A phenylalanine on the Ruminococcus rRNA biogenesis protein rrp5 offered both its ring and its backbone to the 63-residue minibinder studied here. All structures and effects on binding were computed, not measured.

Target sequence: MSQIKLLLDIISDVRSLGDSLQAYADALTTSDKIGDLNDYEEIYTPPEMQPEPVQAEPPITRADVRAKLAELTRLGFSDAVKELLQKHGAERFSAVADTELPALMKEAETIGT

Starting binder: SEEAKQELIDIVKSYPDPAVRVILTEDILAILKIEGIDDPDLVRELERIKREAVEEVRRELNN

The two are predicted to dock like this:
Amino acid sequence: MSQIKLLLDIISDVRSLGDSLQAYADALTTSDKIGDLNDYEEIYTPPEMQPEPVQAEPPITRADVRAKLAELTRLGFSDAVKELLQKHGAERFSAVADTELPALMKEAETIGT
Amino acid sequence: SEEAKQELIDIVKSYPDPAVRVILTEDILAILKIEGIDDPDLVRELERIKREAVEEVRRELNN
């Protein structure tokens, strides 16, 4: 993988993370303005058109796993993240094959628990 | 690669909420670490942007 391609992938992930963070911040501001839980609790109705899902969960994306490992690194678990990458034969996250991402995510979810 | 570095900086600066900019710069620094990208100039710029955003958060809390 060329360094330019890697940087472009990181840029795409960063845009997605920033948009998610901004949406979360906006939701907090909106919740402050419309924070009457009693009225919402009475009129809360689950979506009636939500069918029972017979489909599997959405597949894990490379962006999801990168964000999880970055989170763990920010929380101080960078040594555990490095060891996990090395277990999958990688010196860096971009070297992990797509087929190994579900297992990597499962293992990452156990770090810090 | 200077163009990609500037793009990351521009993305962070595009968010008007300084709390978002603080968190996003921390995420970027962690991503650089897990990808093994050793660029001290980029790290220095991101730390500066984070520091400036922290000052903006403090200013908002004092209002």

Binder helices 1 and 2 lay along a helical stretch of the target from L6 to Q22. Helix 2 also reached a second surface, formed by target residues from R66 to R74, the phenylalanine F93 and its neighbour S94. Each step introduced mutations into the running best, initially the starting binder.

## Step 1: V20→T

Grafting V20→T onto the running best left its predicted grip about the same. In helix 2, valine had touched target L21 and Q22. The similarly shaped but more polar threonine retained only L21, with which binder L24 lost contact. These losses appeared tolerable, but the mutation was not kept.

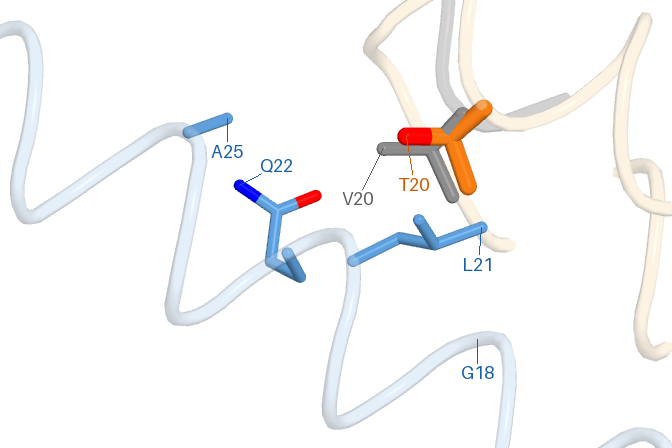
V20→T, with the old side chain gray, the new one orange, and target G18, L21, Q22 and A25 blue. In every panel, a dashed line is a polar contact in that particular model; only those that persist from model to model count as bonds in the text.

## Step 2: L8→I + A30→I

Predicted affinity for the L8→I + A30→I variant went down, and it was discarded. Binder L8 in helix 1 had met target I11 and V14, while A30 in helix 2 faced target A70 and T73. The variant could not be placed reliably. Crowding at position 30 was plausible, but neither mutation was tested alone.

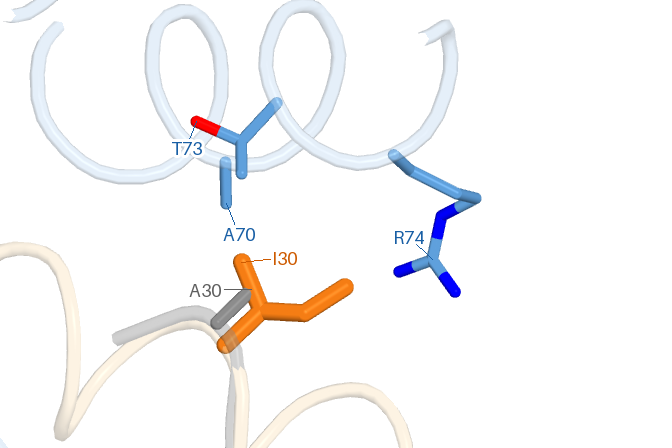
A30→I beside target A70, T73 and R74.

## Step 3: I49→A

I49→A made predicted binding stronger and entered the running best. Neither isoleucine nor the smaller alanine at this helix 3 position engaged the target consistently, so the contacts did not explain the gain.

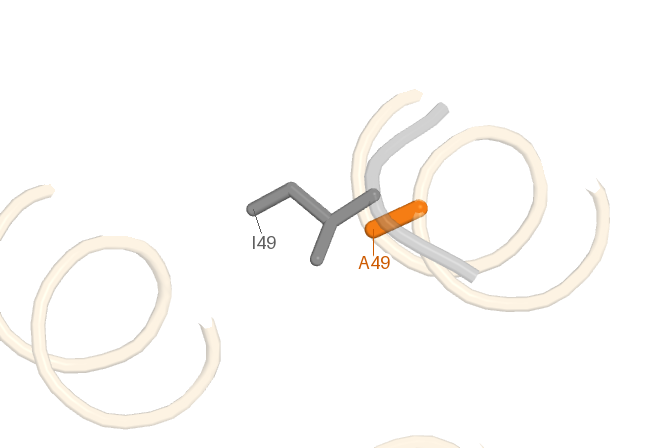
I49→A, with no target residue near enough to draw.

## Step 4: E35→V

The modelled grip of the E35→V variant loosened sharply, and glutamate stayed. From helix 2, it had formed a salt bridge with target R66, hydrogen-bonded to the backbone and side chain of S94, and touched L6 and F93. Valine's side chain cannot form those polar bonds, probably explaining why no dependable binding geometry emerged.

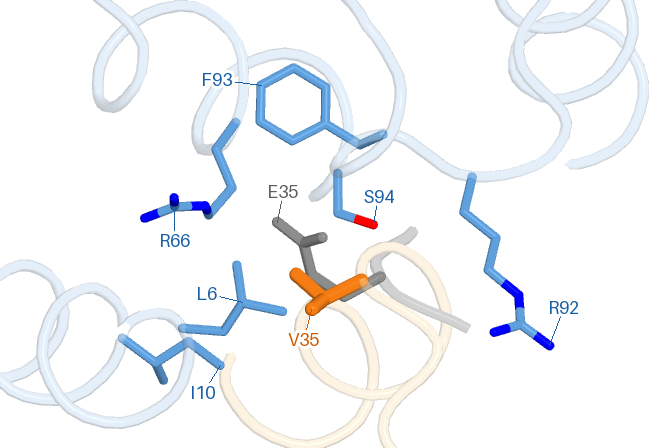
E35→V among target L6, I10, R66, R92, F93 and S94.

## Step 5: K33→E

K33→E gave essentially no change in predicted binding and was not retained. The helix 2 lysine had only grazed target T73. Glutamate rested against it, hydrogen-bonded to target S78 and formed a salt bridge with K82. The cost of stripping water from these groups may have offset the new bonds.

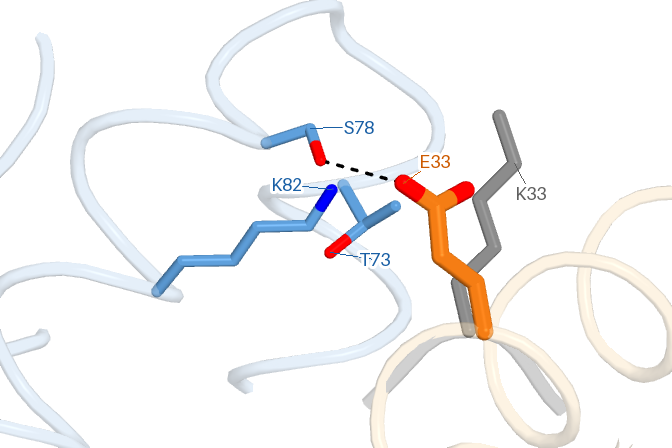
K33→E with target T73, S78 and K82.

## Step 6: I11→L + L24→H

I11→L + L24→H weakened computed binding, and both were dropped. In helix 1, the new leucine kept isoleucine's contact with target R15 and added V14. In helix 2, L24 had covered target V14, L17, G18 and L21. Histidine hydrogen-bonded to the V14 backbone but lost both target leucines. A polar ring on this nonpolar patch was the likelier cause, though it was not isolated.

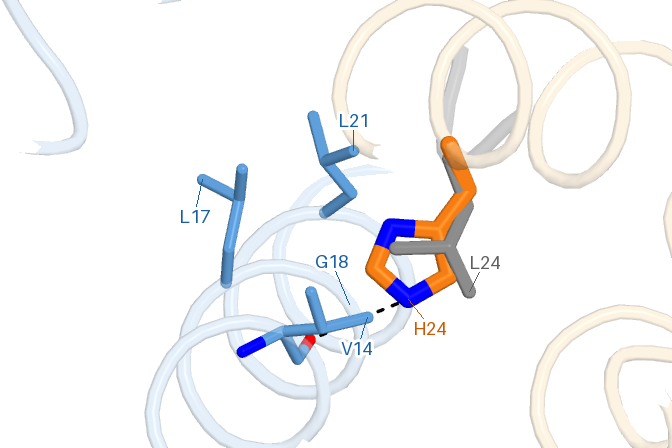
L24→H against target V14, L17, G18 and L21.

## Step 7: L24→S

Grafting L24→S onto the running best loosened its predicted grip, so leucine remained. The small, polar serine held none of leucine's contacts steadily, and binder L8 lost target V14. Like step 6, this suggested that the patch needed a sizeable hydrophobic partner.

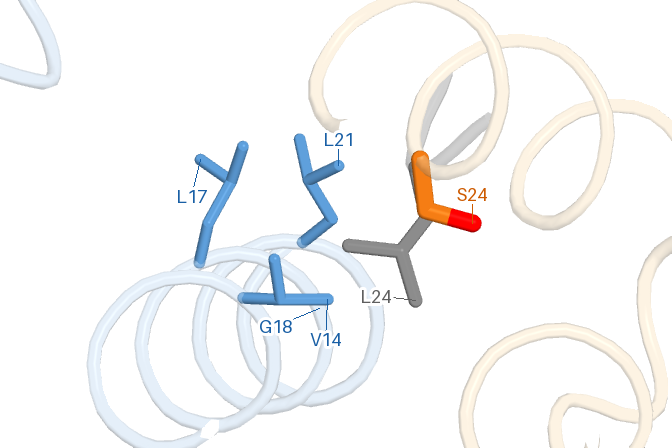
L24→S with target V14, L17, G18 and L21.

## Step 8: I23→T

Predicted affinity for the I23→T variant stayed about the same, and isoleucine was retained. Both side chains reached target L21 from helix 2, threonine's methyl group perhaps sufficing for this modest contact.

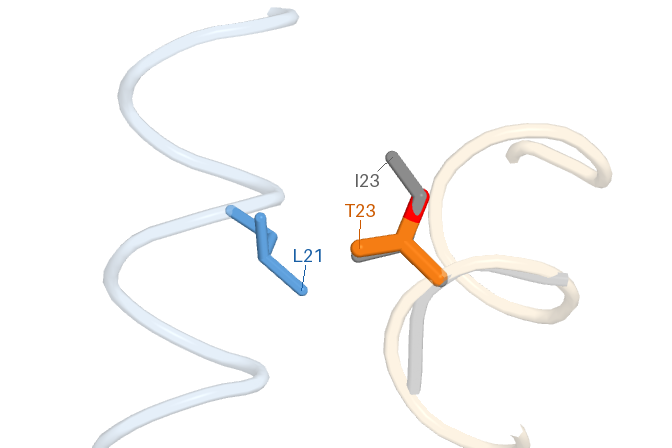
I23→T next to target L21.

## Step 9: A30→G

A30→G made little difference to modelled binding and was set aside. Without alanine's methyl group, the position only brushed target A70 and T73. New contacts may have compensated: binder D27, I31 and K33 settled against target R74, A70 and S78, respectively.

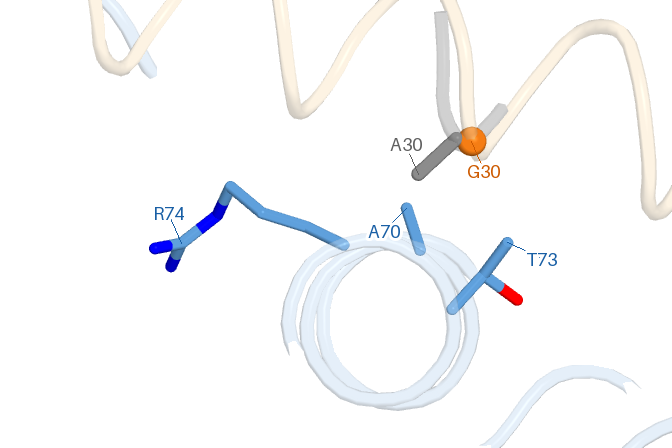
A30→G facing target A70, T73 and R74.

## Step 10: A4→L

The predicted grip of the A4→L variant tightened, making it the running best. In helix 1, alanine had reached only target L7, whereas leucine spanned target I4, L7, L8 and I11. Binder K5 also gained target L7, and binder I37 gained target L6. Burial of more hydrophobic surface probably accounted for the improvement.

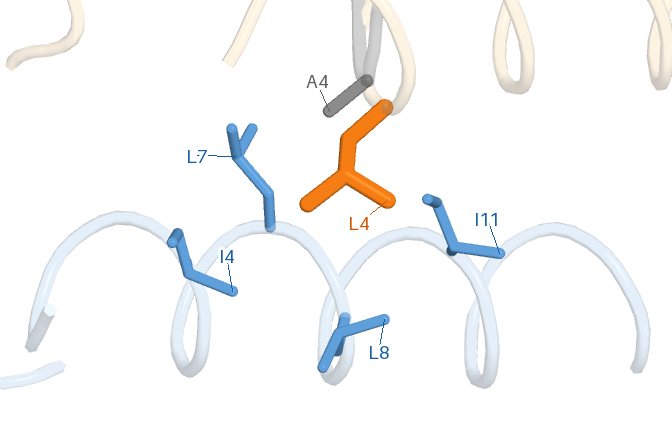
A4→L among target I4, L7, L8 and I11.

## Step 11: D27→N

D27→N brought no appreciable change in computed binding and was not adopted. The neutral amide preserved this helix 2 position's contact with target L17 but lost the salt bridge to R74, suggesting that the charge pair contributed little overall. Binder L8 and P16 picked up target I10 and Q22, respectively.

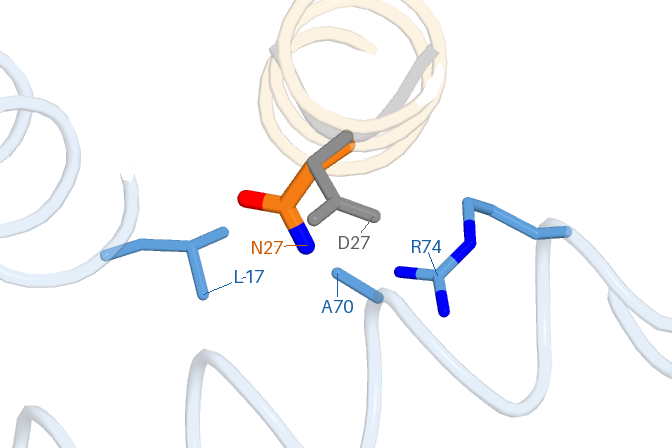
D27→N near target L17, A70 and R74.

## Step 12: Y15→R + D27→M

Y15→R + D27→M greatly improved predicted binding, and both were carried forward. In the loop after helix 1, arginine kept tyrosine's hydrogen bond to the target R15 backbone and its contact with G18. It gave up target Q22 and replaced hydrogen bonds to D19 with a salt bridge.

Methionine kept target L17 and extended across A67, A70, E71 and R74, its flexible, nonpolar chain spanning both target surfaces. Binder E26 took over the salt bridge to target R74, and binder L8 gained target I10. Either the charge pairing or the broader packing could have driven the gain, as neither mutation was tried alone.

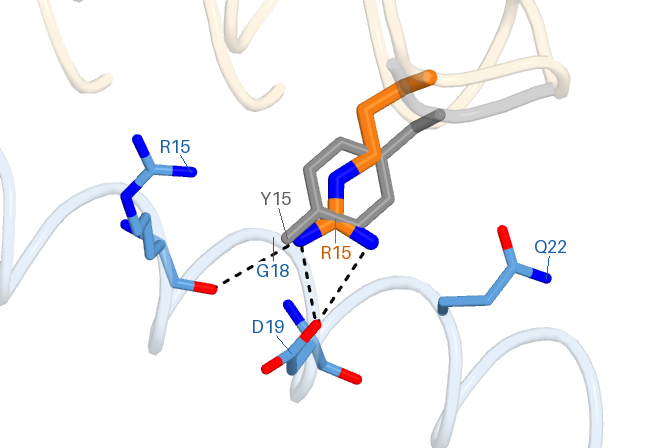
Y15→R with target R15, G18, D19 and Q22.

## Step 13: D17→N

Grafting D17→N onto the running best left its modelled grip essentially unchanged, and aspartate stayed. This loop residue had skimmed target Q22 and A25. Asparagine skimmed only A25, and binder V20 lost target Q22. The charge seemed too peripheral to matter.

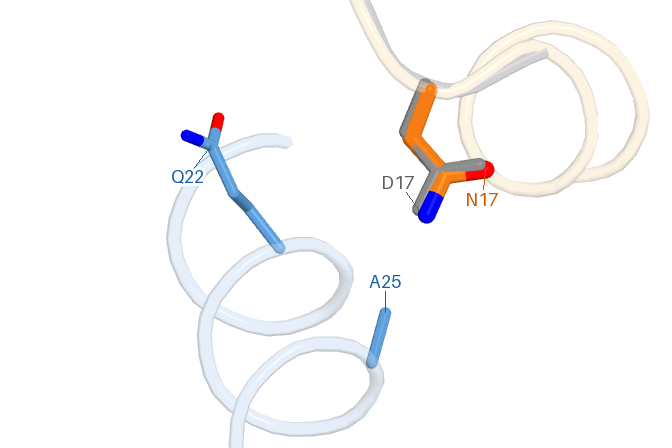
D17→N beside target Q22 and A25.

## Step 14: R15→E + I34→W

Predicted affinity for the R15→E + I34→W variant fell steeply, and it was rejected, with no reliable bound arrangement found. Binder R15 had paired with target D19, which glutamate would be expected to repel. I34 in helix 2 had nestled against target L69, A70 and F93, with a backbone-to-backbone hydrogen bond to F93 that bulky tryptophan might disrupt. Either mutation could have been responsible.

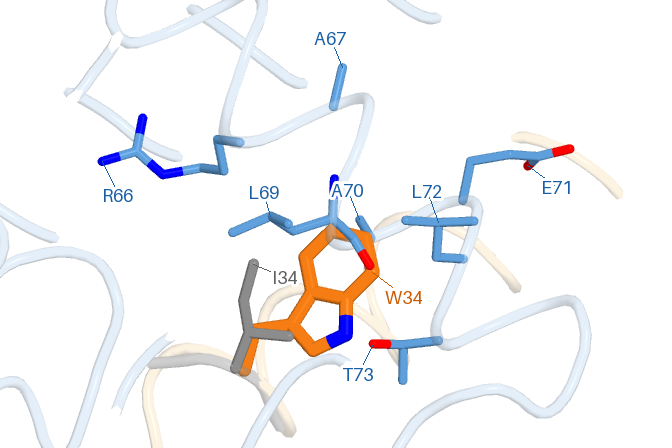
I34→W, laid onto the earlier design's pose, near target R66, L69, A70 and T73.

## Step 15: E7→R + E35→Q

E7→R + E35→Q made computed binding much weaker and was discarded. The variant's placement was uncertain. E7 in helix 1 had touched target I11 and formed a salt bridge with target R15, so arginine presumably brought like charges together. Glutamine removed the charge that had paired with target R66, echoing step 4, although the two effects were not separated.

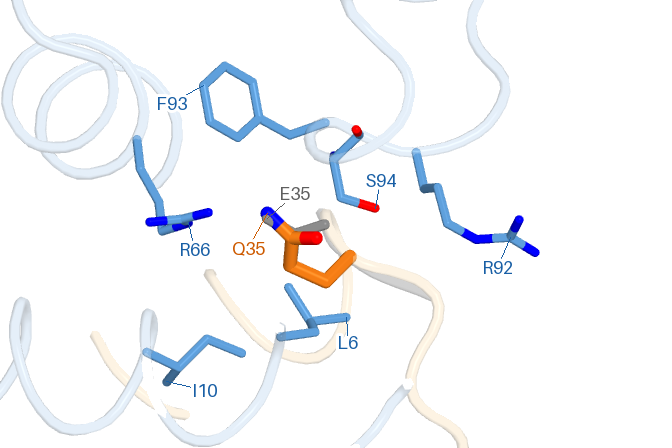
E35→Q, laid onto the earlier design's pose, near target L6, R66, F93 and S94.

## Step 16: K33→E

The predicted grip of the K33→E variant, now on the updated running best, neither tightened nor loosened appreciably, and lysine remained. Glutamate replaced glancing contacts with target T73, S78 and K82 by a hydrogen bond to S78 and a salt bridge to K82, while binder M27 lost target A67. Again, extra polar bonds here brought no evident benefit.

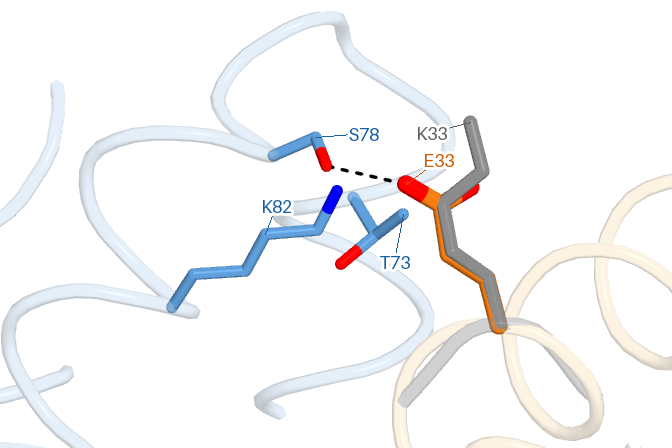
K33→E beside target T73, S78 and K82.

## Step 17: L4→W + I23→M

L4→W + I23→M gave a worse predicted binder and was not kept. Methionine preserved the contact with target L21, but tryptophan held only target L7, losing I4, L8 and I11. Binder K5, L8 and E35 also lost contacts, while binder I11 and I34 gained some. The rigid ring probably fitted less well than leucine, though methionine's involvement was not excluded.

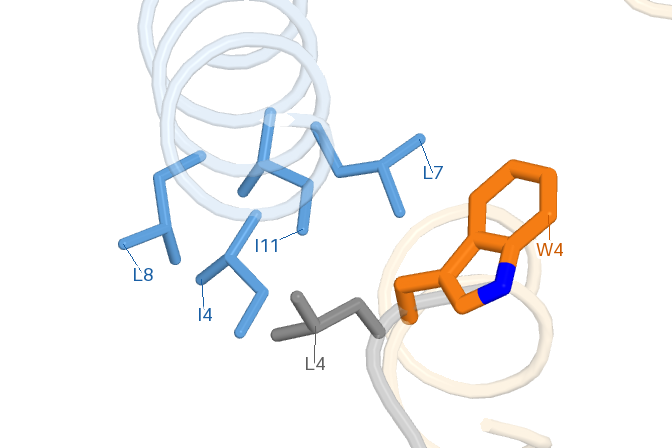
L4→W with target I4, L7, L8 and I11.

## Step 18: K50→R

K50→R had no clear effect on predicted binding and was not adopted. It conserved the positive charge at a helix 3 position where neither residue made lasting contact with the target.

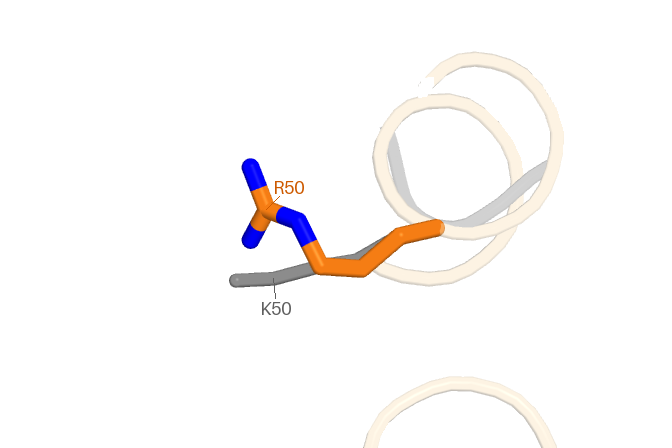
K50→R, with no target residue close enough to show.

## Final design and target preferences

The overall best design carried A4→L + Y15→R + D27→M + I49→A and was predicted to bind far better than the start.

Final binder: SEELKQELIDIVKSRPDPAVRVILTEMILAILKIEGIDDPDLVRELERAKREAVEEVRRELNN

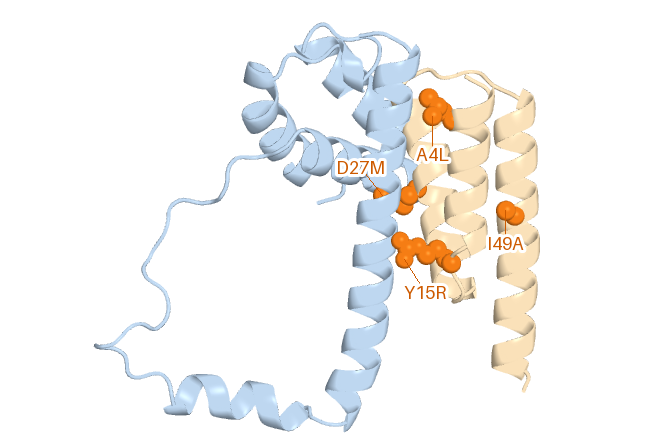
The final complex, with the target pale blue, the binder pale orange and the mutated side chains as orange spheres.

The predictions favored aliphatic side chains along the target's hydrophobic helical face, notably leucine at binder position 4, against target I4, L7, L8 and I11, and at position 24, against target V14, L17, G18 and L21. They favored glutamate at 35 for target R66 and S94, and, as a pair, arginine at 15 for target D19 with methionine at 27 between the two surfaces. Alanine at 49 helped without an evident contact.

The models disfavored serine at 24 and, strongly, valine at 35. Paired mutations argued less directly against histidine at 24, reversed charges at 7 and 15, tryptophan at 4 and 34, and isoleucine at 8 and 30. Added polar bonds at 33 and modest changes at 17, 20, 23 and 50 offered no predicted advantage.